# Side-chain edits to a minibinder against a putative amidase domain

The site on this target, a putative amidase domain-containing protein from Bacillota, posed a problem of mixed chemistry. Aromatic rings and a methionine lay among an arginine, several threonines and the backbone of long loops, so a binder had to cover nonpolar surface without stranding polar groups. All structures and binding effects described here were inferred by computation, not observed.

Target sequence: MLKETGYRRKDALLYAKQWALSRNPRYLDFENMGGDCTNFASQCIYAGSGVMNYTPTTGWYYNSGWDRTPSWTGVEYLYKFLVGNRSVGPYAVETEEAGAQPGDIVQLGNADGFYHSPVIVYVSPGHIFVAAHTYDAYMRPLDSYIYEKARFLHIQGVRSW

Starting binder, 91 residues: MKIFKVADFTKYFEGEPTEEEKKYVYFELKILFGNSSKAKVELDYEKKIIYVTVSNYDLKQAQKIISLALASATRHGRKPKPVKVELVDER

Predicted starting complex, target first:
């Protein structure tokens, strides 16, 4: 029977602060292979979750650069995993900007689709600040990005056995 | 733009490719070549050929990326099999 556990937002934020401007050597750097932003976001979520989903192909896990799922590194696949996950691992709902909290993910897009997955690290009235890779940022204002659309993924919790 | 070719690429699978594996090979290649605007990926499972048209990548990088995509999509927890990649056109 799956157990519901809390998403440890503090742990996700500590990870983001530690690694936003550098690279954790446990993970391959994807900057020159499509961008590292979603890989970094997944690392932050994992720091707050402690649990991966090892379902082949459609799960969300990282053992190495050659043994991982597309959802670990791909913007659209991370979205699909988080909002669709009814099994082991973190799960999310799409929310309005007002519902977003530190440790959540915002994804940025244009007419061709979503292309960036910053991690929200601070929220004040009318202002959201993020950490991201490619290009590396910590405490960057969300409104300093140029984008046509955004979606907010509110991580509701984590399921484990 | 460069065109990279992998012949007989289905030999890198552990057995016959499943429909799920075929879908994800395409997506992994598109994701991992994402620094090239307008990257084009063509997979022909009957002729067993991959063509990748991209900019800003050399042969060594393309071999690494294609090896990672094949390994990731087929869910093998081993080092990627060596992939023979040819540069067949440059513009």
């Amino acid at each position: 029977m799956l157990k519901e556990t809390g998403y440890r937002r503090k742990d996700a934020l500590l990870y983001a602060k530690q690694w936003a401007l550098s690279r954790n050597p446990r993970y391959l750097d994807f900057e020159n292979m499509g961008g590292d932003c979603t890989n970094f976001a997944s690392q932050c979520i994992y720091a707050g979750s402690g649990v991966m989903n090892y379902t082949p192909t459609t799960g969300w896990y990282y053992n190495s650069g050659w043994d991982r799922t597309p959802s670990w590194t791909g913007v659209e696949y991370l979205y699909k995993f988080l909002v669709g996950n009814r099994s082991v691992g973190p799960y999310a709902v799409e929310t309005e900007e007002a519902g977003a909290q530190p440790g959540d993910i915002v994804q940025l897009g244009n007419a061709d689709g979503f292309y960036h997955s910053p991690v929200i690290v601070y929220v004040s009235p009318g202002h959201i600040f993020v950490a991201a890779h490619t290009y590396d940022a910590y405490m960057r204002p969300l409104d300093s990005y140029i984008y046509e659309k955004a979606r907010f993924l509110h991580i509701q919790g984590v399921r484990s056995w | 733009m460069k065109i990279f070719k992998v012949a007989d690429f289905t030999k890198y699978f552990e057995g016959e490719p499943t429909e799920e594996e075929k879908k994800y090979v395409y997506f992994e290649l598109k994701i991992l070549f994402g620094n090239s605007s307008k990257a084009k990926v063509e997979l022909d499972y009957e002729k067993k050929i991959i063509y990748v048209t991209v900019s800003n990548y050399d042969l060594k990088q393309a071999q690494k990326i294609i090896s990672l995509a094949l390994a990731s999509a087929t869910r093998h927890g081993r080092k990627p099999k060596p992939v023979k990649v040819e540069l067949v056109d440059e513009r």

The binder initially presented two helices. On helix 1, Y24, F27 and I31 met target Y77, E28 formed a salt bridge with target R68, and N35 hydrogen-bonded to target backbone. Helix 2 lay against target M33 and W66, and the following loop also touched that tryptophan. Each step edited the reference, meaning the best design up to that point. Residues belong to the binder unless identified as the target's.

## Step 1: P80L

In silico, the P80L variant's affinity declined sharply relative to the reference. P80, in the loop after helix 2, had rested against target W66; with leucine, no reliable complex emerged. Proline both restrains the backbone and sits well against aromatic rings, and either property may have been missed.

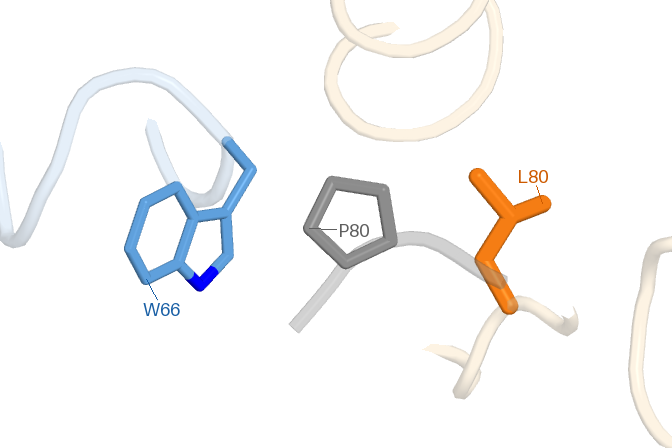
P80L overlaid on the reference pose beside target W66, with the old side chain gray, the new one orange and target residues blue. Here and below, any dashes link polar atoms that lie close in one sampled model; the discussion ignores those that don't recur across predictions.

## Step 2: E20Q, A71L, A73G and R75Y

These edits appeared to compromise predicted binding severely. Loop residue R75 had lain against target P56 and T57. E20 on helix 1 and A73 on helix 2 had grazed target T57, and A71 had grazed target W66. The variant could not be placed with confidence, and no single edit could be blamed.

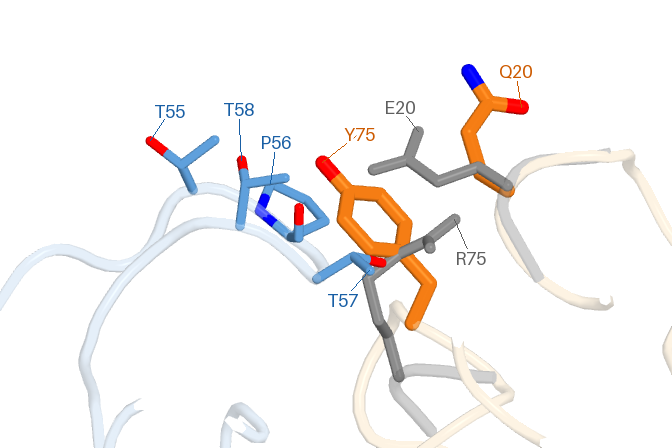
R75Y and E20Q overlaid on the reference pose, with target T55, P56, T57 and T58.

## Step 3: L68A

Following L68A, the binder was expected to hold the target far less tightly. From helix 2, L68 had reached target M33, G65 and W66, whereas the alanine variant had no dependable binding mode. Truncation probably left this largely nonpolar patch unfilled.

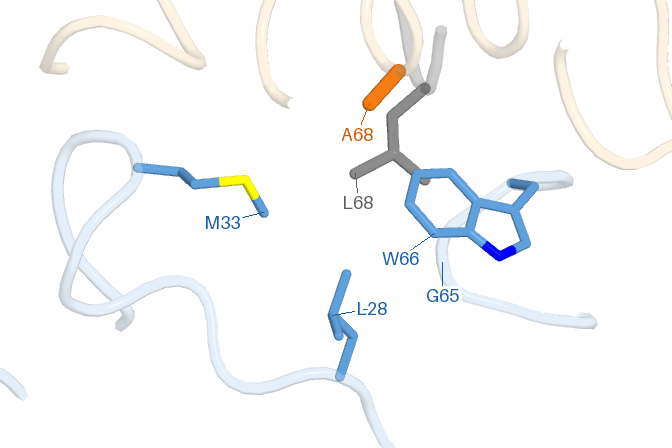
L68A with target L28, M33, G65 and W66.

## Step 4: F27A

Set against the reference, the F27A variant was computed to bind far better. Alanine preserved the contact between this helix 1 position and target Y77, and the backbone of A73 gained a hydrogen bond to target T57. The phenyl ring was apparently dispensable and may have hindered close seating. This variant became the reference.

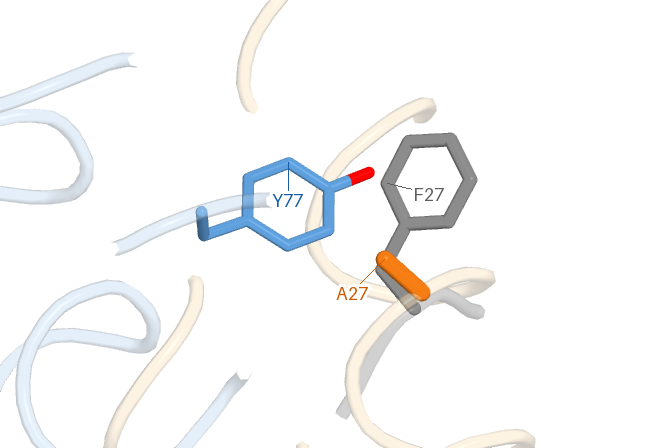
F27A with target Y77.

## Step 5: K23W, E28Q, I31Q and L32I

Together, these edits left the modelled binding much weaker. On helix 1, E28 had paired with target R68, L32 had contacted target F30 and M33, and I31 and, marginally, K23 had met target Y77. No credible pose remained. Loss of charge or of nonpolar fit could have contributed, but the effects were inseparable.

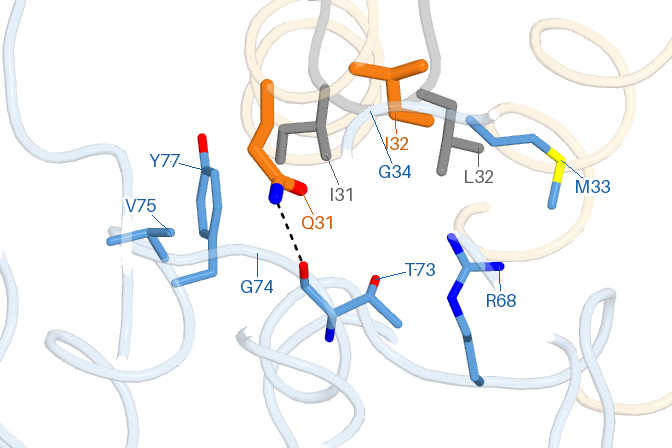
I31Q and L32I with target M33, G34, R68, T73, G74, V75 and Y77.

## Step 6: Y24K

Y24K appeared strongly detrimental to predicted affinity. The tyrosine had spanned target T57, T58, P70 and Y77, while lysine made only a hydrogen bond to the backbone of target R68. The binder shifted: I31 gained contacts, but E28, L68 and A71 each lost one. In this setting, the slender lysine seemed a poor substitute for the ring's broad coverage.

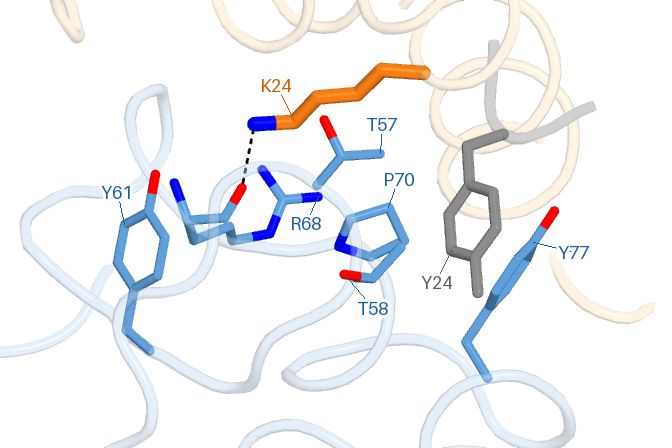
Y24K with target T57, T58, Y61, R68, P70 and Y77.

## Step 7: E20L, L32T, S72Q and P80I

The computed affinity of this variant fell far below that of the reference. E20 had touched target T58, L32 target F30 and M33, S72 on helix 2 target R68, and P80 target W66. The edited complex was too uncertain to interpret. Replacing P80 had been damaging on its own in step 1, making it one plausible cause.

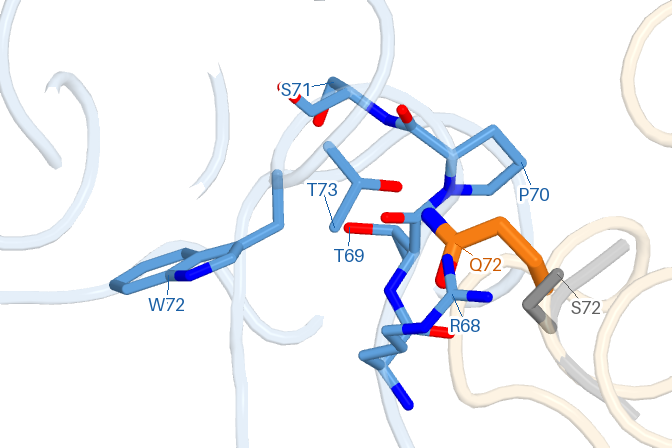
S72Q overlaid on the reference pose, with target R68, T69, P70, S71, W72 and T73.

## Step 8: K23L, L32Q, K64E and R75Y

This combination seemed to hurt binding badly in the model, which gave no trustworthy pose. K23 had only brushed target Y77, as K64 had target L28 and M33, while R75 had contacted target P56. Exchanging L32 for a polar amide beside target F30 and M33 might have been costly, although that edit was not isolated.

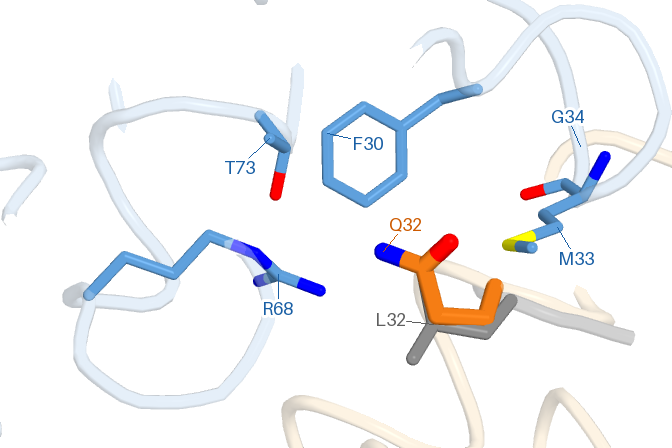
L32Q with target F30, M33, G34, R68 and T73.

## Step 9: E20L, L32V, L68M and A71W

After these edits, the binder was predicted to bind much less tightly. L68 had nestled among target L28, M33, G65 and W66, flanked by L32 at target F30 and M33 and A71 at target W66; E20 had met target T58. Although every replacement was hydrophobic, no convincing complex formed, suggesting that nonpolar character alone was insufficient.

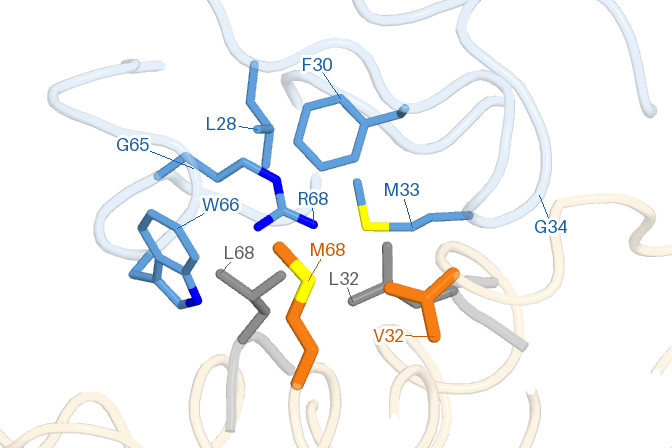
L68M and L32V with target L28, F30, M33, G34, G65, W66 and R68.

## Step 10: G34N, N35S, A71H and S72L

The variant's modelled binding was greatly inferior to that of the reference, and its pose was unresolved. At the end of helix 1, G34 had skimmed target G34, and N35 had hydrogen-bonded to the backbone of target E31 and G34. Serine may have been too short for those bonds. Alternatively, enlarging A71 and S72 may have crowded target W66 and R68.

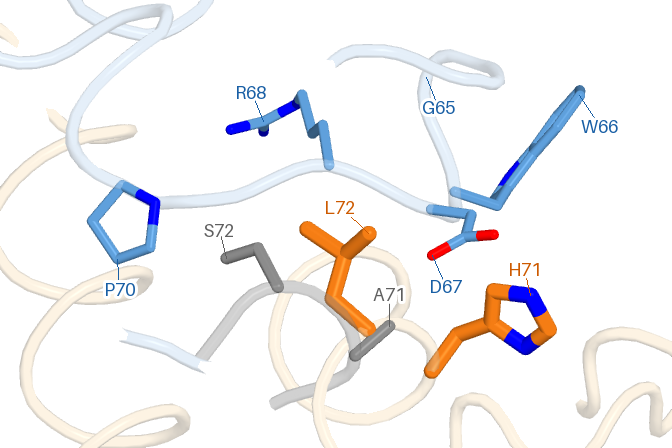
S72L and A71H with target G65, W66, D67, R68 and P70.

## Step 11: Y57R

Y57R left the binder with a much lower expected affinity and no well-defined pose. This loop tyrosine had made only glancing contact with target N32, so its interface contacts did not explain the size of the loss.

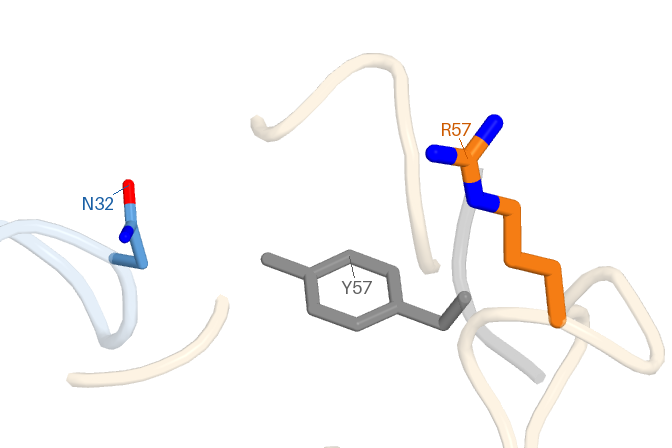
Y57R overlaid on the reference pose, with target N32.

## Step 12: A71W

On its own, A71W appeared to weaken predicted binding. Alanine had fitted against target W66, but tryptophan found no stable partner. I31 gained contact with target G74, while Y24, A73 and R75 lost interactions with target T58, T57 and P56, respectively. The bulky ring probably disturbed the seating of helix 2.

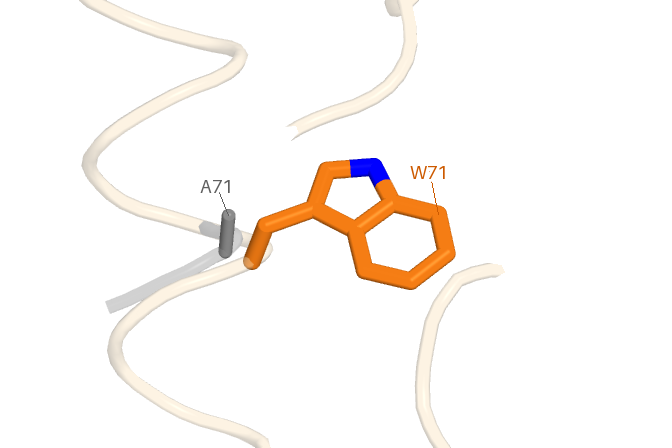
A71W with the earlier binder overlaid on the new pose and no target residue near enough to be drawn.

## Step 13: E28H, K30D, I31A and H76G

In silico, this variant's affinity improved over the reference. H28 traded the salt bridge with target R68 for a hydrogen bond to its backbone, and lay along target R68, T69 and P70. D30 hydrogen-bonded to target Y77, where lysine had made no lasting contact. A31 touched target P70 as well as Y77, and position 76 stayed off the interface.

The binder moved, bringing A27 onto target P70 and giving Y24 and N35 hydrogen bonds to the backbone of target T57 and T73, respectively. Y24 left target T58 and Y77, and L32 left target F30. A smaller residue at 31 may have allowed this reseating, but the gain belonged to the group, which was carried forward.

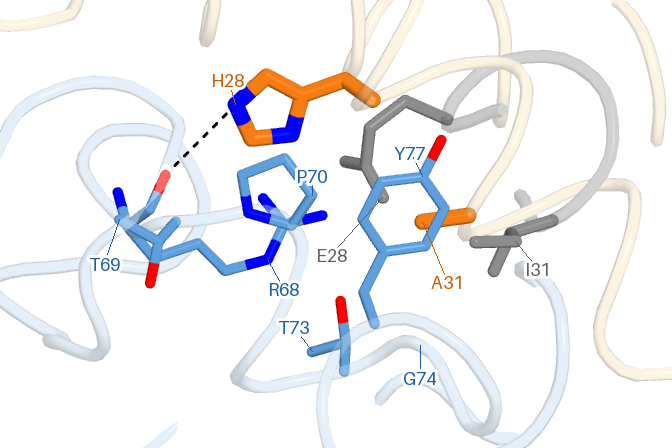
E28H and I31A with target R68, T69, P70, T73, G74 and Y77.

## Step 14: Y24R, R78K and V88I

These edits seemed to help modelled binding, and the variant became the reference. Y24 had engaged target P56, T57, Y61 and P70, whereas arginine retained only target T57. In the loop, R78 had hardly reached target W66, but K78 hydrogen-bonded to it through its own backbone. Strand residue 88 remained out of contact.

The new bond may have offset the reduced coverage, though the contacts did not clearly account for the gain. Despite step 6, a cation at position 24 was evidently acceptable in this altered background.

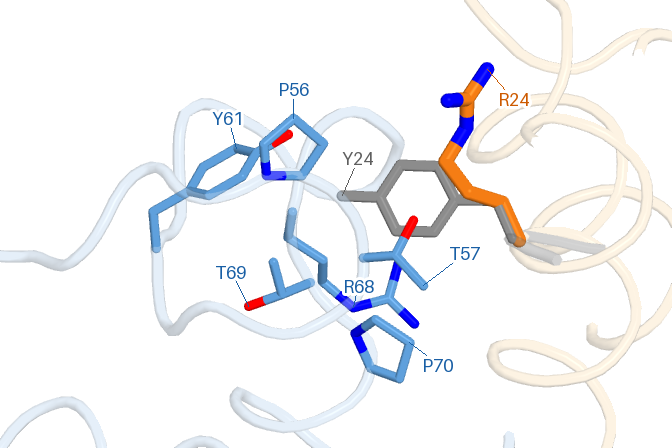
Y24R with target P56, T57, Y61, R68, T69 and P70.

## Step 15: A31Q, A71E and P80Q

With these edits, the binder was expected to bind far less tightly. Q31 kept alanine's contacts with target P70 and Y77 and added hydrogen bonds to target R68 and T73, but A27 lost hold of target P70 and Y77, and Y57 of target G34. E71, like alanine, scarcely met target W66, and Q80 gave up proline's contact with it. The added bonds apparently did not repay the lost packing.

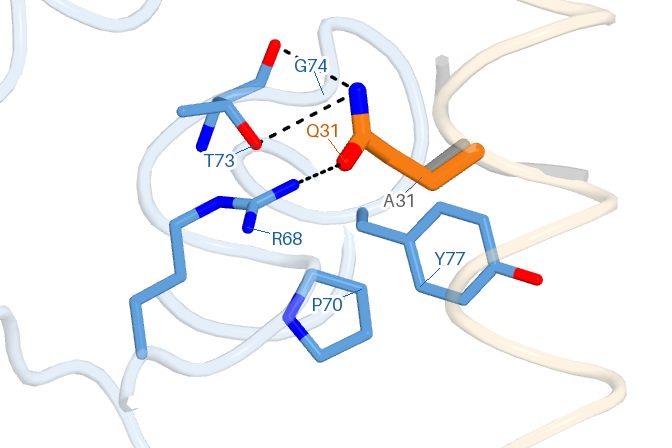
A31Q with target R68, P70, T73, G74 and Y77.

## Step 16: N35H, S72F and K79V

Compared with the reference, this variant was computed to bind much more weakly, with no reliable pose. N35 had hydrogen-bonded to the backbone of target G34, T73 and V75. S72 had bonded to target R68 and, like K79, touched target W66. Rings at 35 and 72 plausibly disrupted these compact polar contacts, although neither was tested alone.

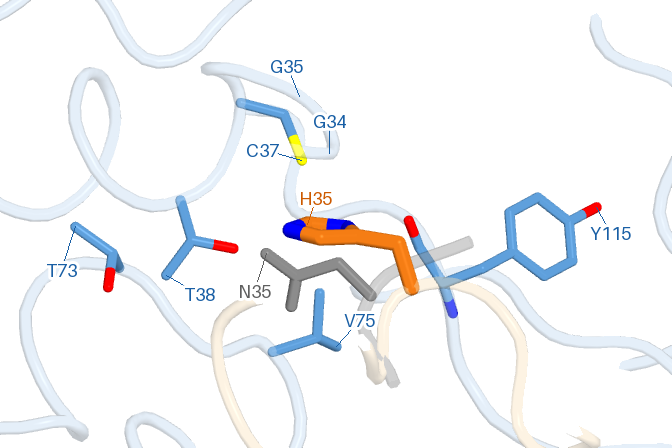
N35H with target G34, G35, C37, T38, T73, V75 and Y115.

## Step 17: A31E

A31E left the predicted binding weaker than that of the reference. Glutamate retained contact with target P70 and Y77, formed a salt bridge with target R68, and hydrogen-bonded to target T73 and the backbone of target G74. However, N35 lost its bond to the backbone of target G34. That loss and the cost of desolvating a carboxylate may have outweighed the new interactions.

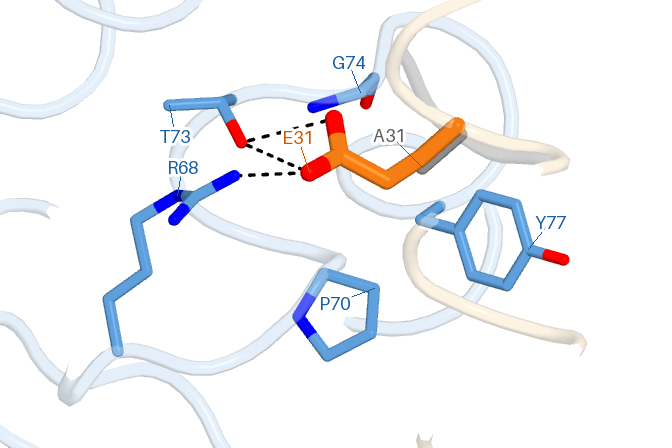
A31E with target R68, P70, T73, G74 and Y77.

## Overall design and the target's preferences

The best design was that of step 14, carrying Y24R, F27A, E28H, K30D, I31A, H76G, R78K and V88I. Its interface was modelled with confidence, and its predicted binding far exceeded that of the starting binder.

Final sequence: MKIFKVADFTKYFEGEPTEEEKKRVYAHLDALFGNSSKAKVELDYEKKIIYVTVSNYDLKQAQKIISLALASATRGGKKPKPVKVELIDER

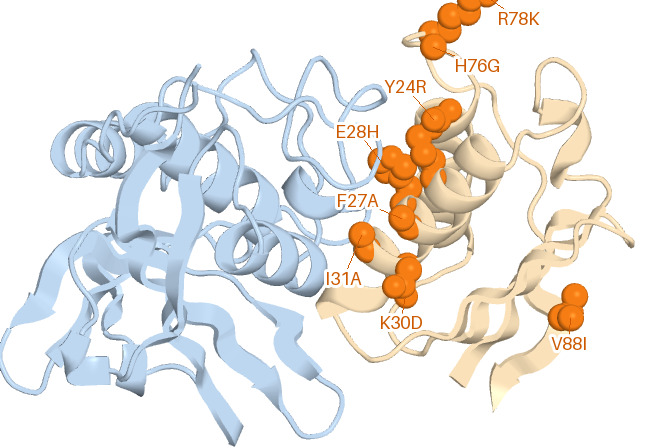
The final complex, with the target pale blue, the binder pale orange and side chains that differ from the start as orange spheres.

On helix 1, the predictions favored small side chains at 27 and 31 against target P70 and Y77. Polar residues surrounded them: H28 at the backbone of target R68, D30 at target Y77, and N35 at the backbone of target G34, T73 and V75. Of these, H28 and D30 were supported only as part of a group, as was R24 beside target T57.

Opposite target L28, F30 and W66, the predictions favored leucine at 68, with I65 covering target M33. Target W66 was further enclosed by the small S72, backbone hydrogen bonds from G77 and K78, and the side chains of K79 and P80. Alanine at 71 and tyrosine at 57 were best retained.

The predictions argued against truncating L68, replacing P80, and adding bulk at 27 or 71. They also disfavored long polar side chains at 31, where even a new salt bridge did not outperform a closely fitting alanine.